The binder covered a largely hydrophobic surface of the archaeal sulfurtransferase complex subunit TusB, where a helix near the target's C terminus lies beside its β-strands, with polar and charged side chains around the rim. The design was a 94-residue minibinder that met this surface with its first and third helices.

Target sequence: MKVRYLIWLSNQCTSVREIIEVMKTQGIETDLLLVQDGVYLVDKGCPHTAEIQDLKVKVHALKQHIEERGISARLVVDVDQIEYPELVDLLMEKYDKVISL

Starting binder sequence: NGKFRRIYQTLIEFIDLILAKLIPKRDKAIGEGNFAYAIALQKIIQKFKALRARIKYLYDNPSPSDSDELVASLTQTMIDLINEYKDAKAANDQ

A model of the two together, with the target as the first chain:
């Protein structure tokens, strides 16, 4: 059984490469959950978006928050766009720990 | 103003959905006679309710104290409670 963490990003696009790479060295699989302004991490205008393609991590984002910001046509990586009930299920049931950045 | 109001609304929606999952888990623990787990869950439920009430107050009473730092603190509190639930569940599964 693998240890799995979910990285919560909610306030800005920011680099996630270092934390994900450190987690891998500890045997911890990580996925991303993007909400609110954190959804800009997958917008083509964010300088850190290319990191996501290289890291090959799963990215979940609230569809409503992407649509509210008008960036649906600007996404540059595959994003699992989810609704609020699925987000809560991920937070509570699918990971061993949540880390807020 | 409008930015913080939407953030608070989003946090309340997350908390309401989290409570909707926790309350049946507490009730199931009670029905199974697992009172230690039920008590642990009830304490977490009350903390989520207290956080919700604080955020609802902020939502209803916009003020200059609304800030990115306040939002970060409220978000971190919510994440800490989610992890507290995960710790309680892991202990119960032992």
């Amino acid at each position: 059984m693998k240890v799995r963490y979910l990285i919560w990003l909610s306030n800005q696009c920011t680099s996630v490469r270092e934390i994900i790479e450190v987690m891998k060295t500890q045997g911890i699989e990580t996925d991303l959950l993007l909400v609110q302004d954190g959804v800009y991490l997958v917008d083509k205008g964010c300088p850190h978006t290319a990191e996501i393609q290289d890291l090959k991590v799963k990215v979940h984002a609230l569809k409503q928050h992407i649509e509210e910001r008008g960036i649906s046509a600007r996404l540059v990586v595959d994003v699992d766009q989810i609704e609020y009930p699925e987000l809560v299920d991920l937070l509570m049931e699918k990971y061993d720990k949540v880390i807020s950045l | 103003n409008g930015k913080f109001r939407r953030i608070y609304q989003t946090l309340i929606e997350f908390i309401d959905l989290i409570l909707a999952k926790l309350i049946p888990k507490r009730d199931k623990a009670i029905g199974e006679g697992n009172f230690a787990y039920a008590i642990a869950l009830q304490k977490i439920i009350q903390k989520f309710k207290a956080l919700r009430a604080r955020i609802k107050y902020l939502y209803d009473n916009p003020s200059p104290s609304d800030s990115d730092e306040l939002v970060a603190s409220l978000t971190q509190t919510m994440i800490d409670l989610i992890n507290e639930y995960k710790d309680a569940k892991a202990a119960n599964d032992q």

All structures and binding effects described here were predicted by computation, and none was measured. Each mutant added a single substitution to the running best, which at first was the starting design.

## Mutant 1: Ile39

Against the target, the isoleucine 39 to serine form was predicted to perform better than the running best, and the substitution was carried forward. Position 39 lay on the binder's second helix, where neither residue made a lasting contact with TusB. The side chain became smaller and more polar, but the interface contacts did not explain the gain.

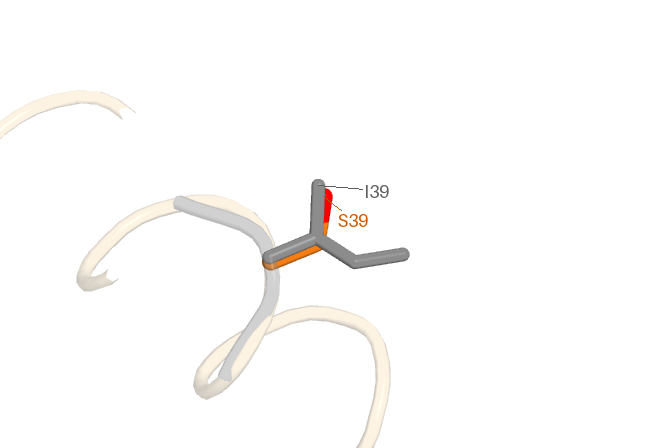
Isoleucine 39 to serine, with the old side chain gray and the new one orange; target residues, blue in the close-ups, are too distant to appear here. Here and below, any dashes link polar atoms that lie close in one sampled model; the text counts only contacts that most of the models share.

## Mutant 2: Arg6

With arginine 6 changed to histidine, the modelled binder appeared to match the running best, so arginine stayed. Arg6, early in the first helix, had formed a salt bridge with the target's Glu68, whereas the shorter, mostly neutral histidine found no regular partner. That salt bridge probably contributed little.

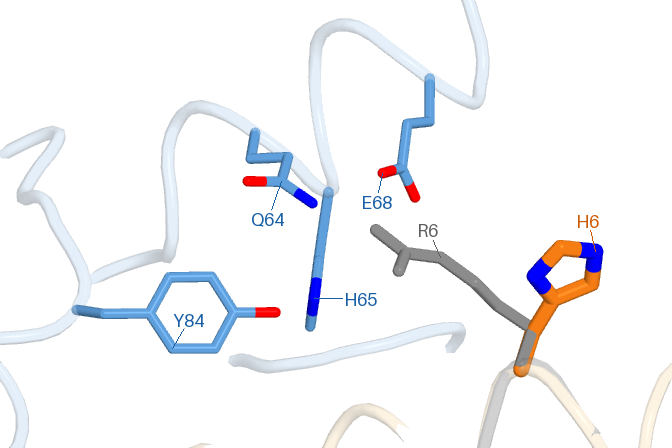
Arginine 6 to histidine, shown with the target's Gln64, His65, Glu68 and Tyr84.

## Mutant 3: Asn83

Carrying asparagine 83 to lysine, the binder was predicted to bind worse than the running best, and the mutant was dropped. From the third helix, Asn83 had hydrogen-bonded to the backbone of the target's Val98; lysine made no stable contact. The binder's Lys86 also lost its packing against target Asp96 and Lys97, and its Glu13 lost a hydrogen bond to target Tyr84. A short amide seemed better suited to this strand's backbone than a long, flexible amine.

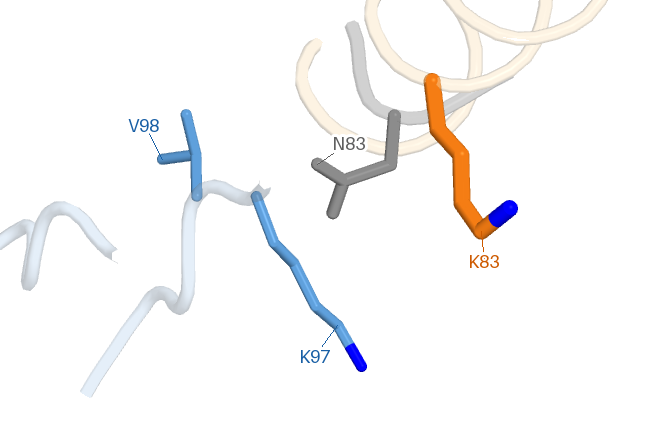
Asparagine 83 to lysine, beside the target's Lys97 and Val98.

## Mutant 4: Thr75

The threonine 75 to arginine form fared worse against the target than the running best in the prediction, and was not kept. Thr75, on the third helix, had rested against the target's Trp8. Arginine preserved that contact, reached target Ser10 and hydrogen-bonded to both Ser10 and Gln36, while the bond from binder Glu13 to target Tyr84 disappeared. The cost of confining a large, charged side chain here may have outweighed the new bonds.

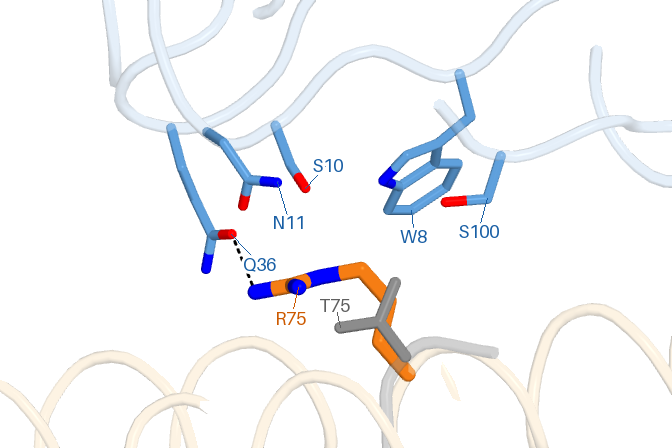
Threonine 75 to arginine, with the target's Trp8, Ser10, Asn11, Gln36 and Ser100.

## Mutant 5: Ile18

With isoleucine 18 changed to lysine, the binder was predicted to fall far short of the running best, and isoleucine was retained. Ile18, on the first helix, had lain against the target's Val88 and Met92. The mutant could not be placed reliably on TusB, so its contacts were unknown. A likely cause was the penalty for bringing a charge onto a hydrophobic patch.

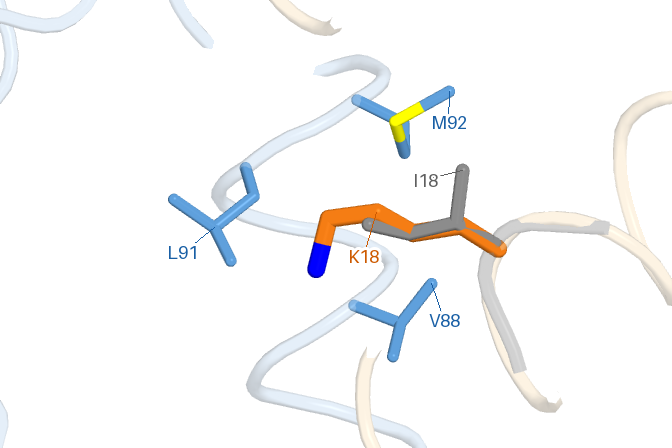
Isoleucine 18 to lysine, with the target's Val88, Leu91 and Met92.

## Mutant 6: Pro24

Carrying proline 24 to arginine, the binder was computed to bind better than the running best, and Arg24 joined Ser39 in subsequent mutants. Neither residue at this first-helix position engaged the target consistently, but the binder's nearby Lys21 gained a salt bridge to target Glu93. Removing proline may have regularized the helix, and an added positive charge may have suited the target's acidic rim.

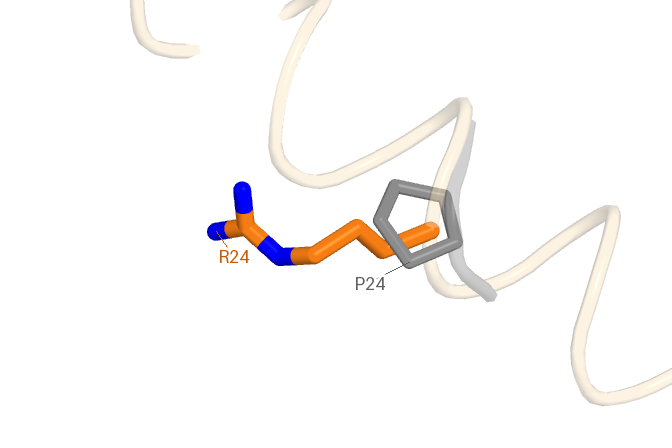
Proline 24 to arginine, with no target residue near enough to be drawn.

## Mutant 7: Thr10

Against the target, the threonine 10 to glycine form was predicted to do worse than the running best, and was set aside. Thr10, on the first helix, had sat against target Gln36, whereas glycine only grazed target Tyr84. The binder's Phe14 also exchanged contact with target Leu62 for Val88 and Leu91. Glycine both removes packing surface and tends to loosen helices, and either effect could have contributed.

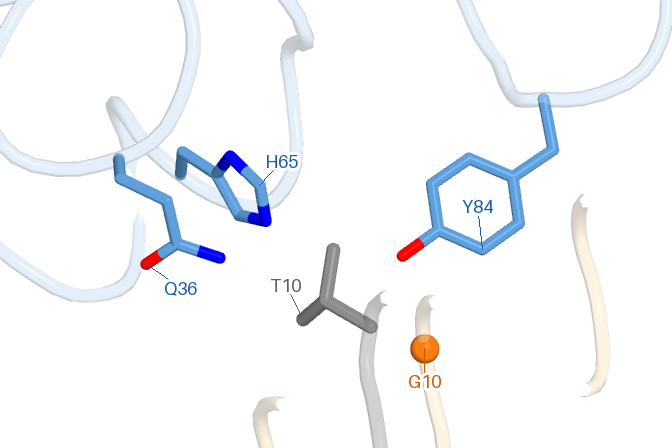
Threonine 10 to glycine, near the target's Gln36, His65 and Tyr84.

## Mutant 8: Leu17

With leucine 17 changed to phenylalanine, the binder appeared level with the running best in the calculation, so leucine remained. Both first-helix residues contacted the target's Tyr84 and Val88, and the ring also reached Pro85. Elsewhere, binder Thr10 gained packing and a hydrogen bond with target His65, binder Phe14 traded target Leu62 for Val35, and binder Lys21 lost its bridge to target Glu93. The site seemed to accommodate extra bulk without profiting from it.

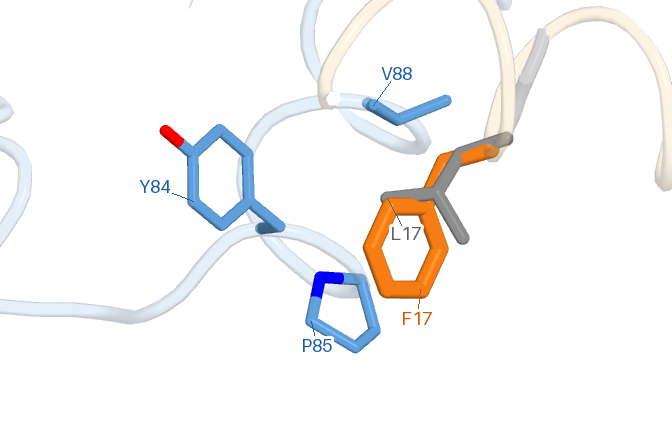
Leucine 17 to phenylalanine, beside the target's Tyr84, Pro85 and Val88.

## Mutant 9: Lys86

Carrying lysine 86 to methionine, the binder was expected to bind worse than the running best, and lysine was kept. From the third helix, Lys86 had hydrogen-bonded to the target backbone at Leu91, Met92 and Tyr95 while lying along Asp96 and Lys97. Methionine touched Leu91, Tyr95 and Asp96 but could not donate those bonds. In this background, its packing apparently did not replace the amine's interactions at the end of the target helix.

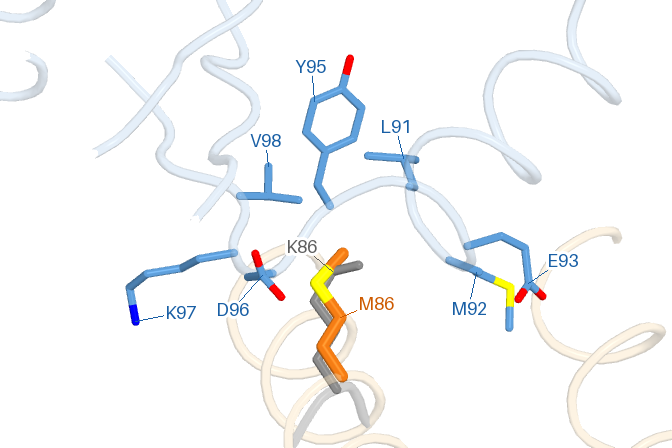
Lysine 86 to methionine, with the target's Leu91, Met92, Tyr95, Asp96 and Lys97.

## Mutant 10: Arg6

The arginine 6 to lysine form was predicted to perform on a par with the running best, which stayed unchanged. By this stage Arg6 no longer held a persistent target contact, and lysine made none either. Exchanging one positive side chain for another at this peripheral first-helix site seemed to matter little.

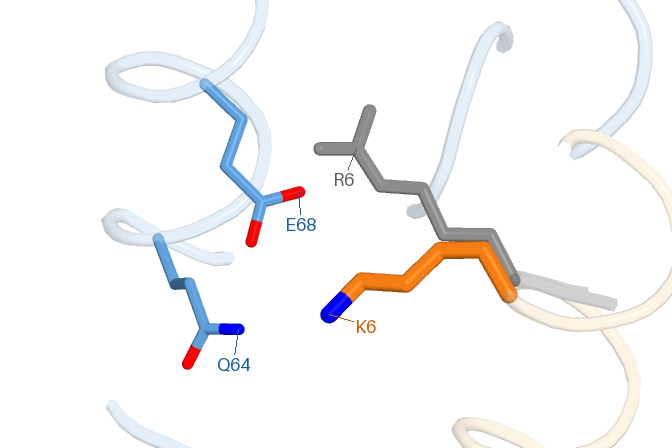
Arginine 6 to lysine, shown with the target's Gln64 and Glu68.

## Mutant 11: Lys43

With lysine 43 changed to glycine, the modelled binder appeared to equal the running best, and the substitution was not adopted. Neither residue had a stable target partner from this second-helix position, although binder Asn83 picked up contact with target Lys97. Any cost of placing glycine in this helix did not show in the predicted binding.

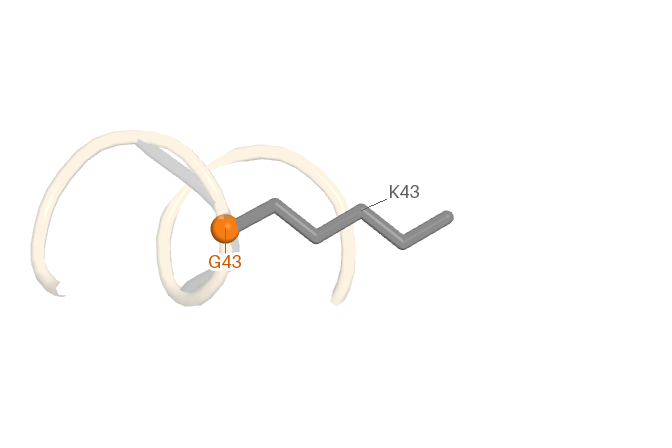
Lysine 43 to glycine, with no target residue within drawing range.

## Mutant 12: Phe14

Carrying phenylalanine 14 to isoleucine, the binder was predicted to bind better than the running best, and took its place. Phe14, midway along the first helix, had nestled among the target's Trp8, Leu62, Tyr84 and Leu87; isoleucine kept all but Leu62. Meanwhile, binder Thr10 left target Gln36, settled against His65 and hydrogen-bonded to His65 and Tyr84. The smaller hydrophobic side chain may have let the helix seat more favorably.

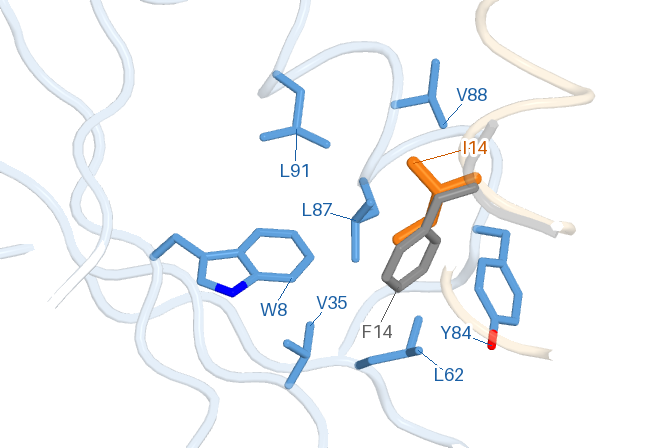
Phenylalanine 14 to isoleucine, among target residues including Trp8, Leu62, Tyr84 and Leu87.

## Mutant 13: Lys21

Against the target, the lysine 21 to phenylalanine form was computed to do about as well as the running best, so lysine stayed. Lys21, on the first helix, had lain across target Val88 and Met92 and formed a salt bridge with Asp89. The ring instead contacted Met92 and Glu93. Target Met92 gained contact with binder Ile82 but lost binder Leu22, and binder Thr10 parted from target Tyr84. New packing may have offset the lost interactions.

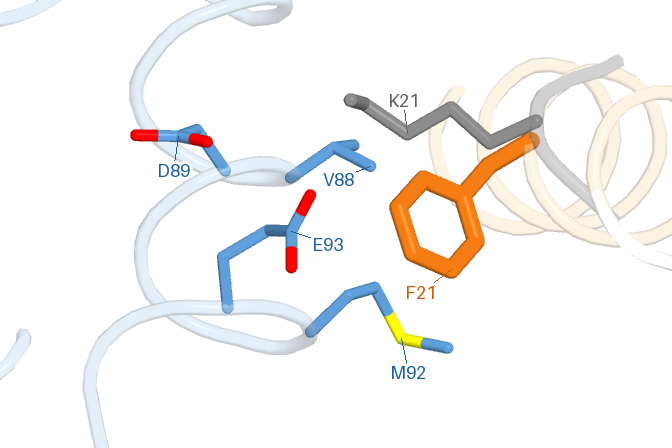
Lysine 21 to phenylalanine, with the target's Val88, Asp89, Met92 and Glu93.

## Mutant 14: Lys86

With lysine 86 changed to valine, the binder was predicted to match the running best, and lysine again remained. Valine lost the backbone hydrogen bonds to target Leu91, Met92 and Tyr95 and touched only Asp96, while binder Lys21 slipped off target Val88. Those bonds therefore looked dispensable here, and their loss alone could not readily explain methionine's result. Side-chain shape or the newer Ile14 background might have mattered, but the contacts did not settle it.

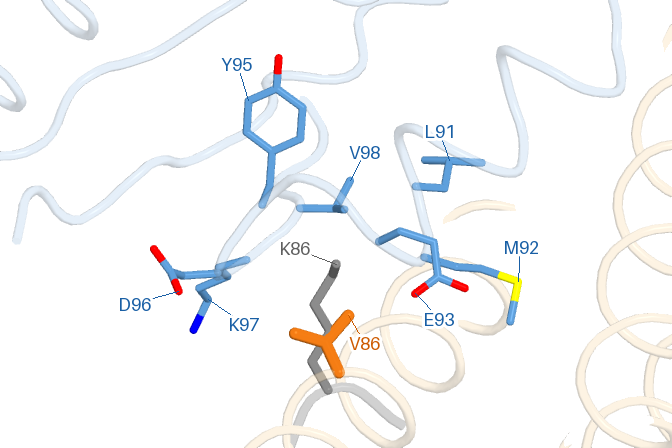
Lysine 86 to valine, with the target's Leu91, Met92, Tyr95, Asp96 and Lys97.

## Mutant 15: Thr75

Carrying threonine 75 to serine, the binder was expected to bind much like the running best, and threonine was retained. Serine only brushed the target's Trp8, against which threonine had packed, while binder Ile79 gained contact with target Ser100. Taken with the arginine mutant, this suggested that the site tolerated losing a methyl group more readily than gaining bulk and charge.

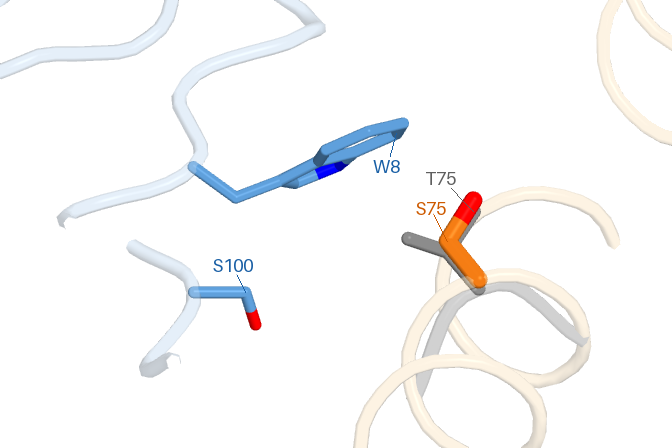
Threonine 75 to serine, near the target's Trp8 and Ser100.

## Mutant 16: Ile14

The isoleucine 14 to valine form performed on a par with the running best in the prediction, so Ile14 stayed. Valine held on to target Tyr84 and Leu87 but no longer reached Trp8. Elsewhere, binder Arg6 gained a backbone hydrogen bond with target Gln36, binder Gln76 bonded to target Ser100, and binder Ile79 met target Ile99. These adjustments may have compensated for the shorter side chain.

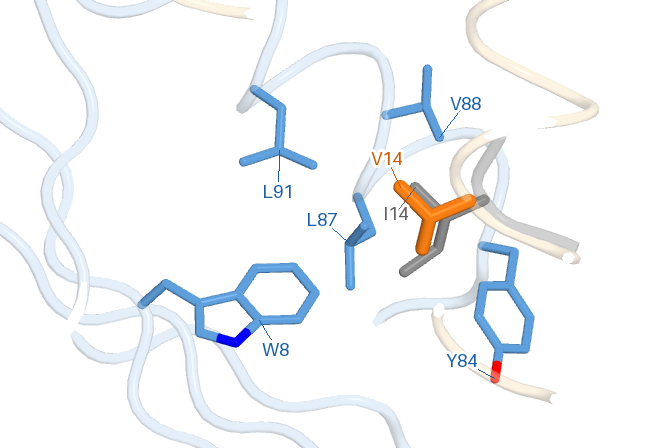
Isoleucine 14 to valine, among the target's Trp8, Tyr84, Leu87, Val88 and Leu91.

## Mutant 17: Ile18

With isoleucine 18 changed to lysine in this later background, the binder was predicted to underperform the running best by a wide margin, and the mutant was discarded. This time lysine could be placed, lying against target Val88 and Met92, as isoleucine had, and also against Leu91. Its amine found no salt bridge there, supporting the inference that burying an unpaired charge was costly.

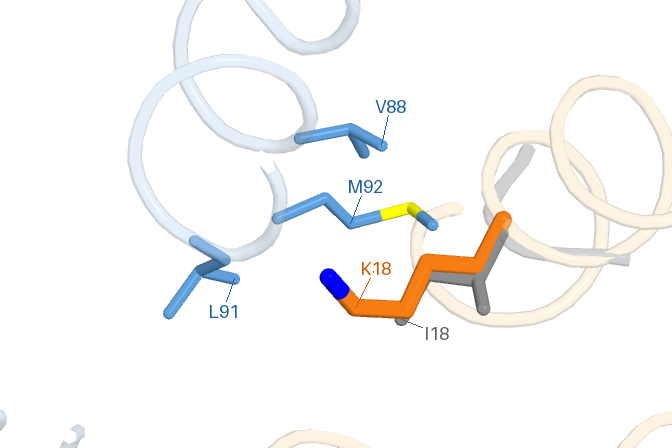
Isoleucine 18 to lysine, beside the target's Val88, Leu91 and Met92.

## Mutant 18: Ile7

Carrying isoleucine 7 to methionine, the binder was computed to bind like the running best, and isoleucine was kept. Ile7, on the first helix, had touched target Gln36; methionine extended to Trp8 and Ser10 as well. Binder Leu11 also met target Trp8, and binder Arg6 gained a backbone hydrogen bond with target Gln36 but approached target Arg69. Charge repulsion or methionine's flexibility may have cancelled the added packing.

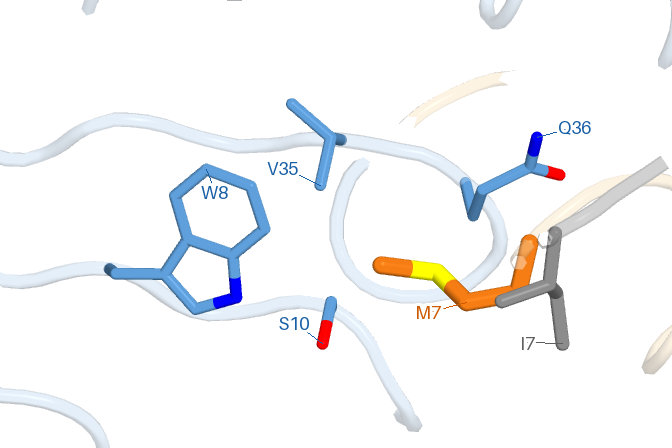
Isoleucine 7 to methionine, with the target's Trp8, Ser10, Val35 and Gln36.

## The resulting design

The best design overall was mutant 12, combining isoleucine 39 to serine, proline 24 to arginine and phenylalanine 14 to isoleucine. It was predicted to bind far better than the starting design, and its interface was modelled with confidence.

Final binder sequence: NGKFRRIYQTLIEIIDLILAKLIRKRDKAIGEGNFAYASALQKIIQKFKALRARIKYLYDNPSPSDSDELVASLTQTMIDLINEYKDAKAANDQ

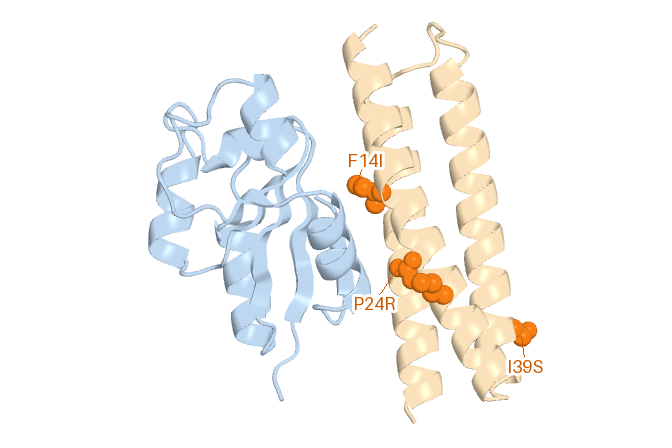
The final complex, with the target pale blue, the binder pale orange and the side chains that differ from the start as orange spheres.

## What TusB wanted from a binder

The predictions favored a hydrophobic center. Binder positions 14, 17, 18 and 22 covered the target's Tyr84, Leu87, Val88 and Met92, while the binder's Met78, Ile79, Ile82 and Tyr85, never varied, met target Trp8, Leu91 and Met92. Position 14 did best with a compact, branched side chain, isoleucine or valine, and position 17 accepted leucine or phenylalanine. Position 18 strongly favored isoleucine over lysine.

Around that center, the predictions favored short polar residues on the binder: threonine at 10 beside target His65 and Tyr84, threonine or serine at 75 beside target Trp8, and asparagine at 83 for the backbone of target Val98. Lysine or valine served at binder position 86, and positions 6, 7 and 21 tolerated the alternatives tried. Away from the interface, arginine was preferred to proline at 24, and serine to isoleucine at 39.

Above all, the predictions argued against a buried charge at binder position 18. They also disfavored long, positive side chains at 75 and 83, glycine at 10 and methionine at 86.